Antibody Fv variants against a bacterial RHS repeat protein

Target, a bacterial RHS repeat protein (possibly a single domain of it): MIYTRQRKRTQLPGGYFHLQEERSKTRVSGYGHGDHIKLKDEYGNIWRGSATRNPDNSVAYRFRDGQGRTLTGVSDNVAVTLRDEKGNTWKGVVD

Starting Fv, numbered sequentially along each chain: VH: QVQLVQSGAEVKKPGASVKVSCKASGYTDTNNTMHWVRQAPGQGLEWMGFISPNVAYAKYNEKFKGKATMTSDTSASTAYMELSSLRSDDTAVYYCARYEMSGRAFRYWGQGTTVTVSS VL: DIVMTQSPSTLSASVGDRVTITCKASQSISNWLAWYQQKPGKAPKLLISDATKLQSGVPSRFSGSGSGTEFTLTISSLQPDDFATYFCQQLGSKPFTFGQGTKLEIK

Predicted starting complex, target first:
């Protein structure tokens, strides 16, 4: 496991996340880089996941919560779009 | 198509504040961060920050922290930028610009709002 | 902050010329660079994103190249409509800084 504080010269993908599911308006936020990203929604559910830089320099994210739900999608340096297994869209920013 | 229409020119005295609006129409993109860019007379462009209305989040260029406040009214499809404690060197054209992830750039720009601060 | 340095500051050229504008970043920005055209009294217009991706509706005589720290905008055959100021912008790291601009004058 690589602790992100030790890698400030080589920026791993990630940062601070601010996301909202478009239908329910549920908000989720969190922080992390590389393989160690944790998000928490307003109901207390925890999402954990990782970030991988694609060859085109976009960032792919994959998250799972404790109930087996998944979120996957991509970001650039501003915007994030993720989808869950049921097709719901989650949008926001990574800072 | 997508259009950004800004409020009209403003002439202000030092110490006053001004609130510039940017109304968006013709939406086709659901990820809608709105950015603000300053251009002082005869000079280049400066990125000031953005607001993301759906997550109620604003990020500022450190240079403009405390000077600029970015807000939005999603029911009116309008973003706002307020400049406080105006000084003569705040005289500039202020643009809103819409970031679109598919283009990784500012594809749509408002027409600009000239703010003149004269002593 | 990443400094974007454009050269030249002013460029005089004739219709039909091939012109090149260069933008240099103080740190690597990968391919996260945009080019804009701005005419007097108007907002900037996006020409190229991701260093090389020509935007819809922009004439094919415009092209971009480069990655990392050095980027170029090329106009293969200059037209009268191309008289304007050109800016690069990096989107690799906040704040998203612009180059100082290149004024293209047609002679």
């Amino acid at each position: 496991m690589i602790y992100t504080r030790q890698r400030k010269r080589t920026q791993l993908p990630g940062g601070y996340f601010h996301l909202q599911e478009e239908r329910s308006k549920t908000r989720v936020s969190g922080y992390g880089h590389g393989d160690h990203i944790k998000l928490k929604d307003e109901y207390g559910n925890i999402w954990r996941g990782s970030a991988t830089r694609n060859p085109d320099n976009s960032v792919a994210y994959r998250f799972r919560d404790g109930q087996g739900r998944t979120l996957t999608g991509v970001s650039d340096n501003v915007a994030v779009t993720l989808r869950d297994e049921k097709g719901n869209t989650w949008k926001g920013v990574v800072d | 198509q997508v259009q950004l229409v800004q409020s009209g020119a403003e002439v202000k005295k030092p110490g006053a504040s001004v609130k510039v609006s940017c109304k968006a129409s013709g939406y086709t993109d659901t990820n809608n961060t709105m950015h603000w860019v300053r251009q002082a007379p005869g000079q280049g462009l400066e990125w000031m920050g953005f607001i993301s209305p759906n997550v109620a989040y604003a990020k500022y260029n450190e240079k403009f922290k405390g000077k600029a406040t970015m807000t939005s009214d999603t029911s009116a499809s309008t973003a706002y930028m307020e400049l406080s404690s105006l000084r003569s060197d705040d005289t500039a054209v202020y643009y809103c610009a819409r970031y679109e992830m598919s283009g990784r750039a500012f594809r749509y720009w408002g027409q600009g709002t000239t703010v003149t601060v004269s002593s | 902050d990443i400094v974007m340095t454009q050269s030249p500051s002013t460029l005089s050229a004739s219709v039909g010329d091939r012109v090149t504008i260069t933008c240099k970043a103080s740190q690597s920005i990968s391919n996260w660079l945009a080019w804009y055209q701005q005419k007097p009294g108007k907002a900037p217009k996006l020409l190229i994103s991701d260093a090389t991706k020509l935007q819809s509706g922009v004439p094919s005589r415009f092209s971009g190249s480069g990655s990392g720290t050095e980027f170029t905008l090329t106009i293969s055959s200059l037209q009268p409509d191309d008289f304007a100021t050109y800016f690069c912008q990096q989107l690799g790291s906040k704040p998203f800084t612009f180059g100082q601009g290149t004024k293209l004058e047609i002679k």

All structures and changes in binding here are predictions, not measurements.

Trial 1. Heavy-chain tyrosine 99 goes to aspartate and light-chain leucine 91 to phenylalanine. In simulations of the complex, this variant binds far less favorably than the parent, the best design so far. In the parent, heavy-chain Tyr99 hydrogen-bonds to target Asp76 and rests against it and Val78, while the light-chain Leu91 backbone bonds to target Asn77. The variant cannot be placed reliably, so its contacts are unknown. Repulsion between the new aspartate and target Asp76 is plausible, but neither change is tested alone.

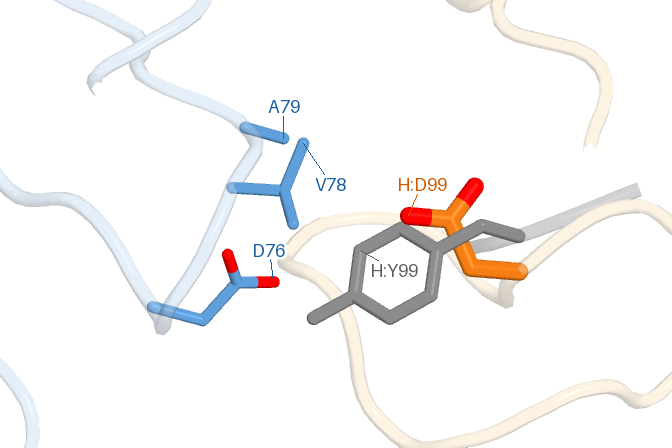
Heavy-chain tyrosine 99 to aspartate, with the old side chain gray, the new one orange, and target Asp76, Val78 and Ala79 blue. Each close-up shows one of several predicted models, with close polar atoms joined by dashes; the description keeps to bonds found in a majority of the models.

Trial 2. Note: heavy-chain valine 55 to isoleucine, with light-chain lysine 94 to asparagine, is expected to weaken the complex greatly. Heavy-chain Val55 lies against target His18, Leu19 and Gln20. Light-chain Lys94 bonds to the target Asn77 backbone and forms a salt bridge with Asp95. No dependable structure emerges for the variant. Asparagine lacks lysine's reach and charge, and isoleucine adds bulk, so either could be responsible.

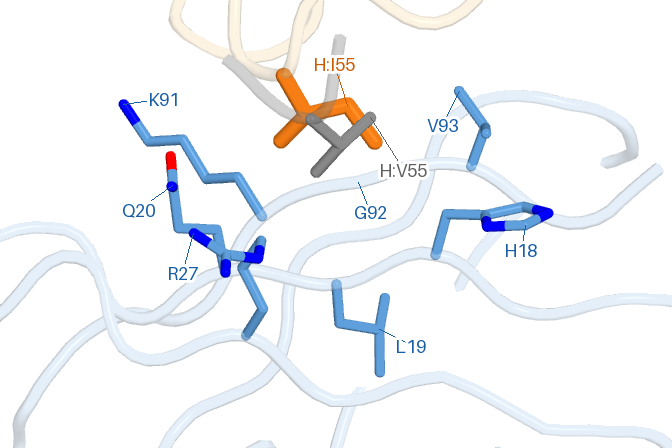
Heavy-chain valine 55 to isoleucine, near target His18, Leu19 and Gln20.

Trial 3. Provided heavy-chain threonine 33 goes to valine, the binder's hold on the target is predicted to loosen sharply. This CDR-H1 threonine touches target Val78 in the parent, and the variant's position on the target is uncertain. Valine is nearly the same size, which suggests that the hydroxyl matters, though the contacts do not show why.

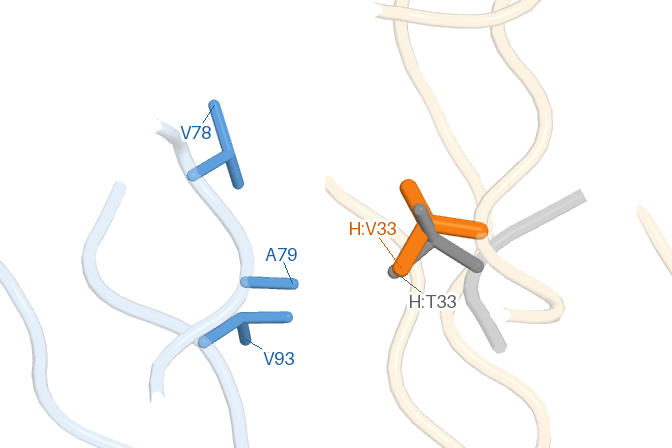
Heavy-chain threonine 33 to valine, with target Val78, Ala79 and Val93.

Trial 4. Entry for heavy-chain asparagine 31 to serine. Predicted verdict: improved binder. The CDR-H1 asparagine only grazes target Ala79, Val80, Lys91 and Gly92, whereas serine settles against Lys91. The smaller side chain may fit more easily, even though heavy-chain Thr30 stops leaning on that lysine and heavy-chain Asp29 comes near the like charge of target Glu22. The change is carried forward.

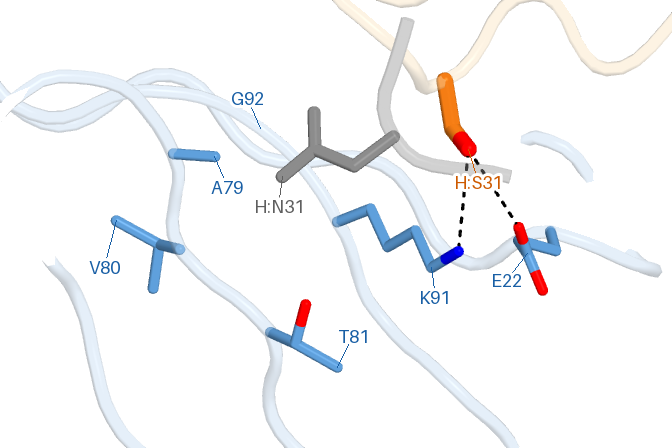
Heavy-chain asparagine 31 to serine, with target Glu22, Ala79 and Lys91.

Trial 5. Heavy-chain methionine 101 to phenylalanine leaves the Fv about as good a binder in the model. Both side chains reach from CDR-H3 across target Val74, Ser75, Asp76 and Ala79, and the ring also meets Thr81. This surface seems to accept either large hydrophobic group, with no clear reward for the added contact. The parent keeps methionine.

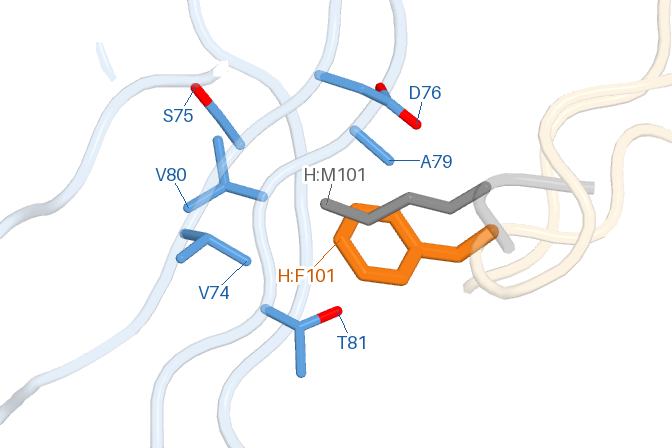
Heavy-chain methionine 101 to phenylalanine, with target Val74, Ser75, Asp76 and Thr81.

Trial 6. In simulations, the light-chain tryptophan 32 to histidine variant binds far less favorably than the parent. The CDR-L1 tryptophan hydrogen-bonds to the target Asp56 backbone and covers Asn57, Ser58, Asp76 and Asn77. Histidine retains only the Asn57 contact. Heavy-chain His35 also loses target Val78, and light-chain Phe96 loses target Asn77. The smaller ring probably cannot span the two target loops as the indole does.

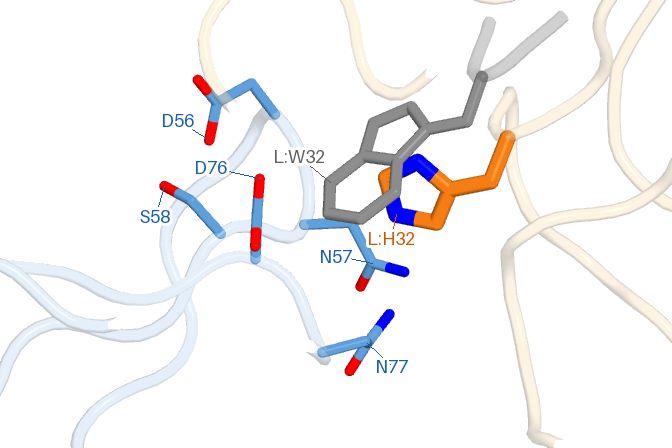
Light-chain tryptophan 32 to histidine, with target Asp56, Asn57, Ser58, Asp76 and Asn77.

Trial 7. Note: heavy-chain serine 52 to threonine, with heavy-chain valine 55 to leucine, is expected to weaken the complex. Both CDR-H2 positions keep their partners, with residue 52 brushing target Val93 and residue 55 against target His18 and Leu19. Between them, however, heavy-chain Asn54 loses hydrogen bonds to target Gln20 and the Lys91 backbone. Extra bulk at either position may shift the loop.

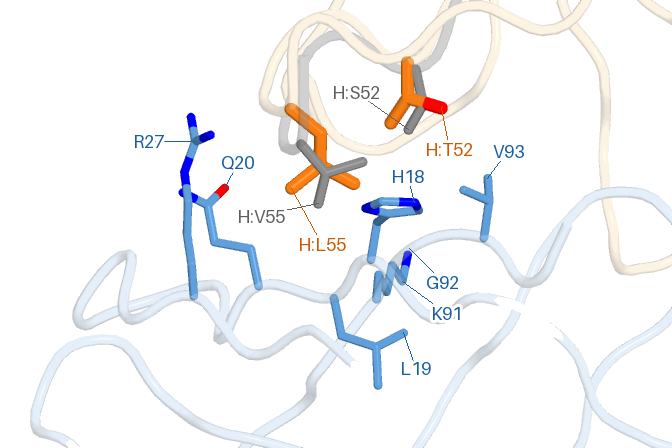
Heavy-chain valine 55 to leucine and serine 52 to threonine, with target His18, Leu19, Gln20 and Val93.

Trial 8. Provided heavy-chain serine 31 goes to phenylalanine and light-chain lysine 94 to serine, the modelled hold loosens greatly. The old residues meet target Lys91 and the Asn77 backbone, respectively, and neither replacement finds a lasting partner. Heavy-chain His35, Lys59 and Arg104 lose close contact with target Val78, Asp95 and Asp76, in that order, although heavy-chain Met101 gains target Val80. The ring may be too large, the new serine too short, or both.

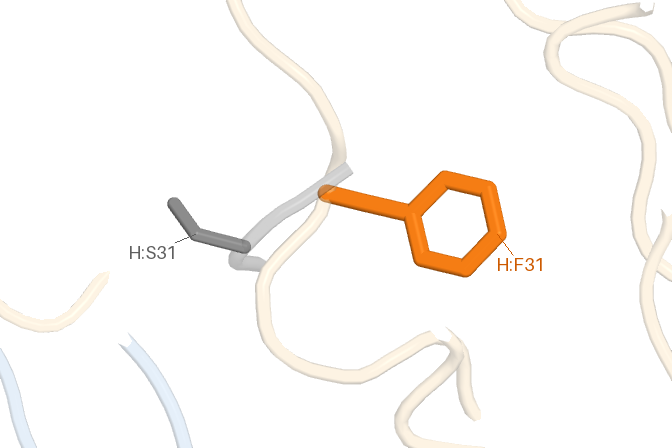
Heavy-chain serine 31 to phenylalanine, with the parent overlaid on the new pose and no target residue near enough to draw.

Trial 9. Entry for light-chain serine 30 to tyrosine. Computed verdict: improved binder. From CDR-L1, serine scarcely reaches target Asp56 and Asn57, while tyrosine lies against Asn57. The aromatic ring probably covers surface that the short side chain leaves open. This variant becomes the parent.

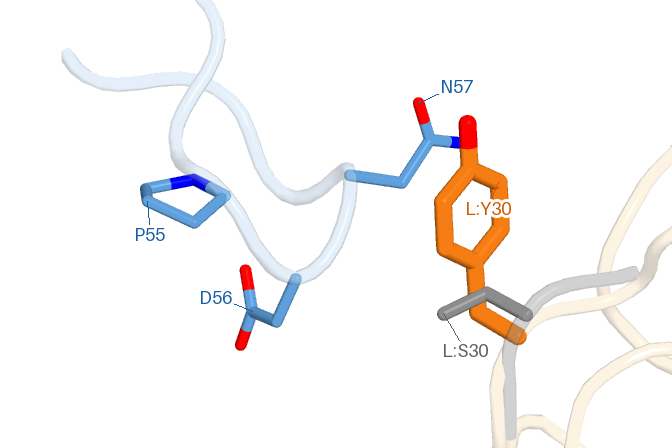
Light-chain serine 30 to tyrosine, with target Pro55, Asp56 and Asn57.

Trial 10. Heavy-chain aspartate 29 to phenylalanine and histidine 35 to methionine together leave the Fv a stronger predicted binder. The aspartate forms a salt bridge with target Lys91 but also sits near acidic Glu22, and phenylalanine makes no persistent target contact. Methionine touches target Val78, as histidine does.

Nearby, heavy-chain Ser31 trades its packing against target Lys91 for a backbone hydrogen bond, heavy-chain Phe50 moves from target Val93 to Val78, and heavy-chain Asn54 loses its bond to target Gln20. Relief of charge repulsion or a better hydrophobic fit around Val78 could explain the gain. Both changes are carried forward, their separate contributions unknown.

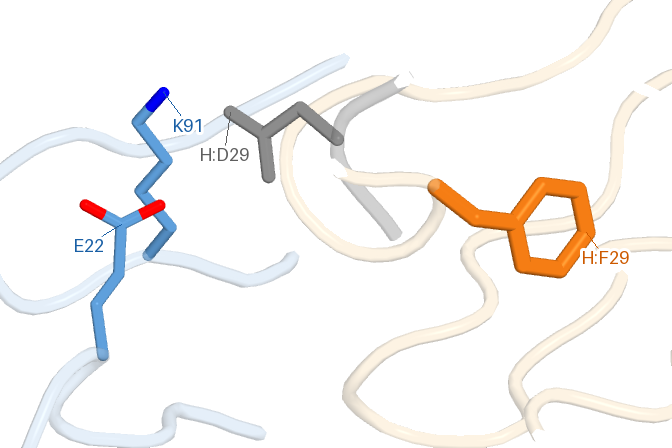
Heavy-chain aspartate 29 to phenylalanine, with target Glu22 and Lys91.

Trial 11. In simulations, the light-chain phenylalanine 96 to methionine variant binds about as favorably as the parent. The CDR-L3 ring meets target Asn77 and Val78, and methionine meets only Val78. Hydrophobic contact with that valine appears to be enough here. Phenylalanine stays.

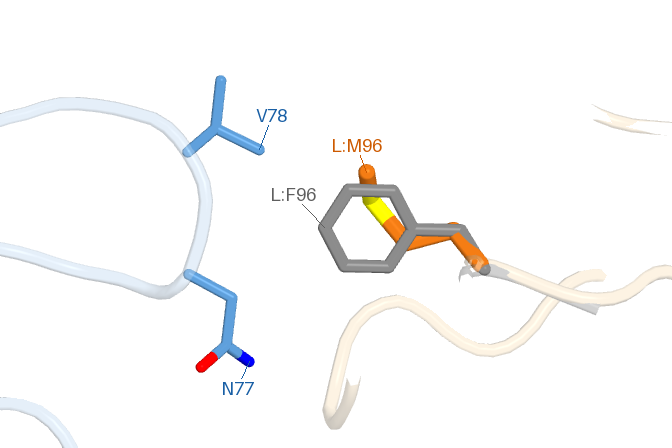
Light-chain phenylalanine 96 to methionine, with target Asn77 and Val78.

Trial 12. Note: heavy-chain threonine 30 to leucine, with light-chain tyrosine 30 to phenylalanine, is expected to leave the complex about as stable. Leucine makes fuller contact with target Lys25 than threonine does, and phenylalanine keeps tyrosine's contacts with target Asp56 and Asn57. The tyrosine hydroxyl looks dispensable, unless the two changes offset each other. Neither is kept.

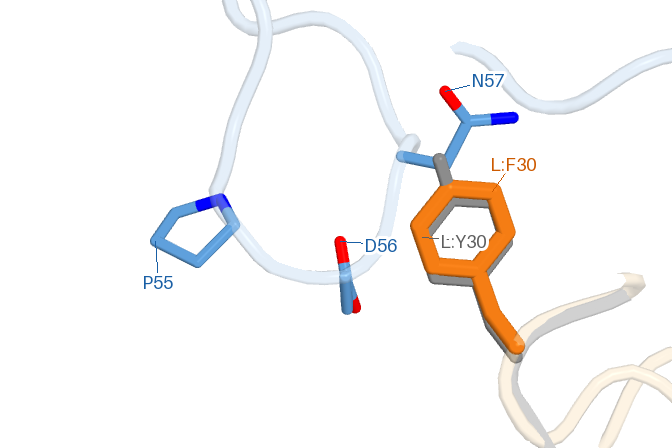
Light-chain tyrosine 30 to phenylalanine, with target Pro55, Asp56 and Asn57.

Trial 13. Provided heavy-chain tyrosine 57 goes to asparagine, the binder's hold is predicted to loosen. The CDR-H2 tyrosine lies across target His18, Val93 and Asp95 and hydrogen-bonds to Asp95. Asparagine touches only Val93. Although it can form hydrogen bonds, it is probably too short to reach the aspartate or cover these strands.

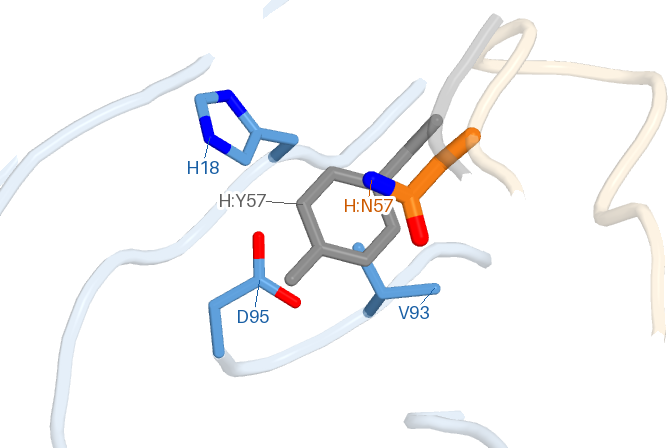
Heavy-chain tyrosine 57 to asparagine, with target His18, Val93 and Asp95.

Trial 14. Entry for heavy-chain valine 55 to leucine with light-chain tryptophan 32 to tyrosine. Predicted verdict: severely impaired binder. Leucine keeps target His18, Gly92 and Val93 but loses Leu19. Tyrosine bonds to the target backbone at Asp56 and Ser58 and touches Asn57, but no longer reaches Asp76 or Asn77. Heavy-chain Asn54 loses its bond to the target Lys91 backbone, heavy-chain Tyr57 loses target His18, and light-chain Tyr30 loses target Asp56. These losses echo trials 6 and 7, so both changes may contribute.

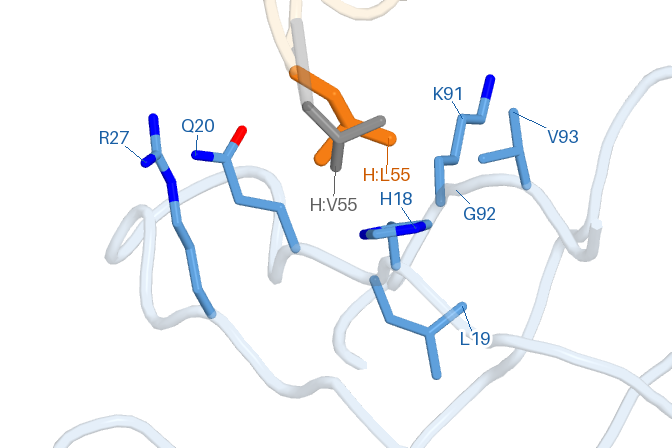
Heavy-chain valine 55 to leucine, with target His18, Leu19, Gly92 and Val93.

Trial 15. Light-chain serine 93 to glutamine leaves the Fv a roughly equal binder in the model. Either CDR-L3 side chain only skims target Asn77, so the added length apparently finds no useful partner. The parent retains serine.

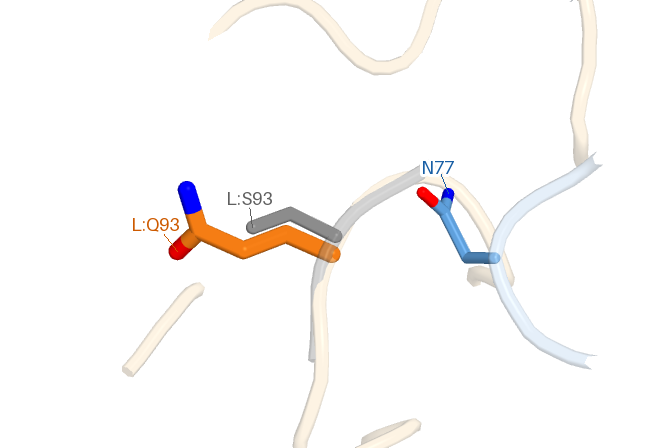
Light-chain serine 93 to glutamine, with target Asn77.

Trial 16. In simulations, the variant with heavy-chain serine 31 to isoleucine and tyrosine 99 to phenylalanine binds far less favorably than the parent. Serine hydrogen-bonds to target Glu22 and, through its backbone, to Lys91, while isoleucine merely grazes Lys91. Phenylalanine stays against target Asp76 and Val78 but lacks the hydroxyl that bonds to Asp76. Heavy-chain Met101 also comes away from target Val74, Ser75 and Asp76. The lost hydrogen bonds are a likely cause, though the cost cannot be divided between the changes.

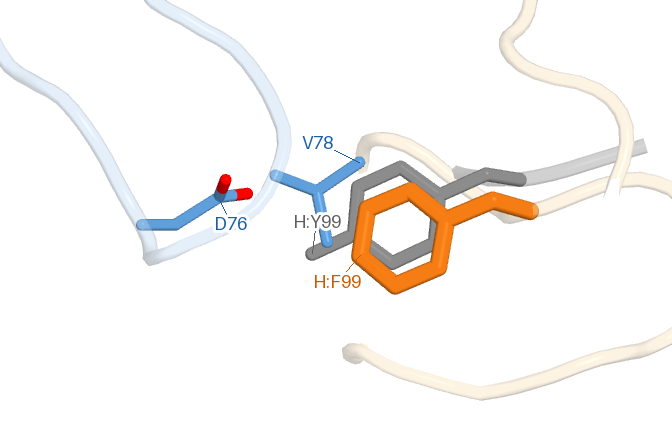
Heavy-chain tyrosine 99 to phenylalanine, with target Asp76 and Val78.

The best design is the trial 10 variant, which carries heavy-chain Phe29, Ser31 and Met35 and light-chain Tyr30. It is predicted to bind far better than the start, and its interface is modelled with confidence.

Final sequence: VH: QVQLVQSGAEVKKPGASVKVSCKASGYTFTSNTMMWVRQAPGQGLEWMGFISPNVAYAKYNEKFKGKATMTSDTSASTAYMELSSLRSDDTAVYYCARYEMSGRAFRYWGQGTTVTVSS VL: DIVMTQSPSTLSASVGDRVTITCKASQSIYNWLAWYQQKPGKAPKLLISDATKLQSGVPSRFSGSGSGTEFTLTISSLQPDDFATYFCQQLGSKPFTFGQGTKLEIK

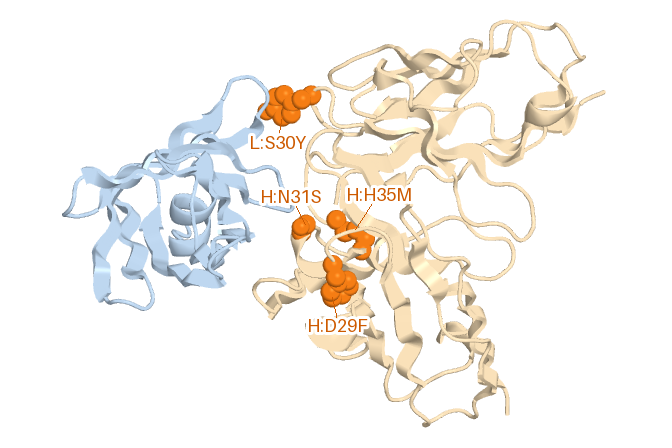
The whole final complex, with the target pale blue, the binder pale orange and the side chains that differ from the start as orange spheres.

The predictions favor a binder that surrounds the target loop from Asp76 to Ala79. Heavy-chain Thr33, Met35, Phe50 and Tyr99 and light-chain Phe96 gather around target Val78. Heavy-chain Tyr99 also offers a hydroxyl to target Asp76, while light-chain Lys94 and the backbone of light-chain residues 91 and 92 bond to target Asn77. Either methionine or phenylalanine serves at heavy-chain 101 and light-chain 96.

Around this center, the models favor broad aromatic side chains: tryptophan at light-chain 32 to span two target loops, a ring at light-chain 30 against target Asn57, and tyrosine at heavy-chain 57 to reach target His18 and Asp95. Near target Glu22 and Lys91, they favor a small polar serine at heavy-chain 31 and possibly an uncharged residue at heavy-chain 29.

Single changes argue against valine at heavy-chain 33, histidine at light-chain 32 and asparagine at heavy-chain 57. With less certainty, because the evidence comes from paired changes, the predictions also disfavor enlarging heavy-chain Val55, replacing heavy-chain Tyr99, shortening light-chain Lys94 or putting a bulky hydrophobic residue at heavy-chain 31.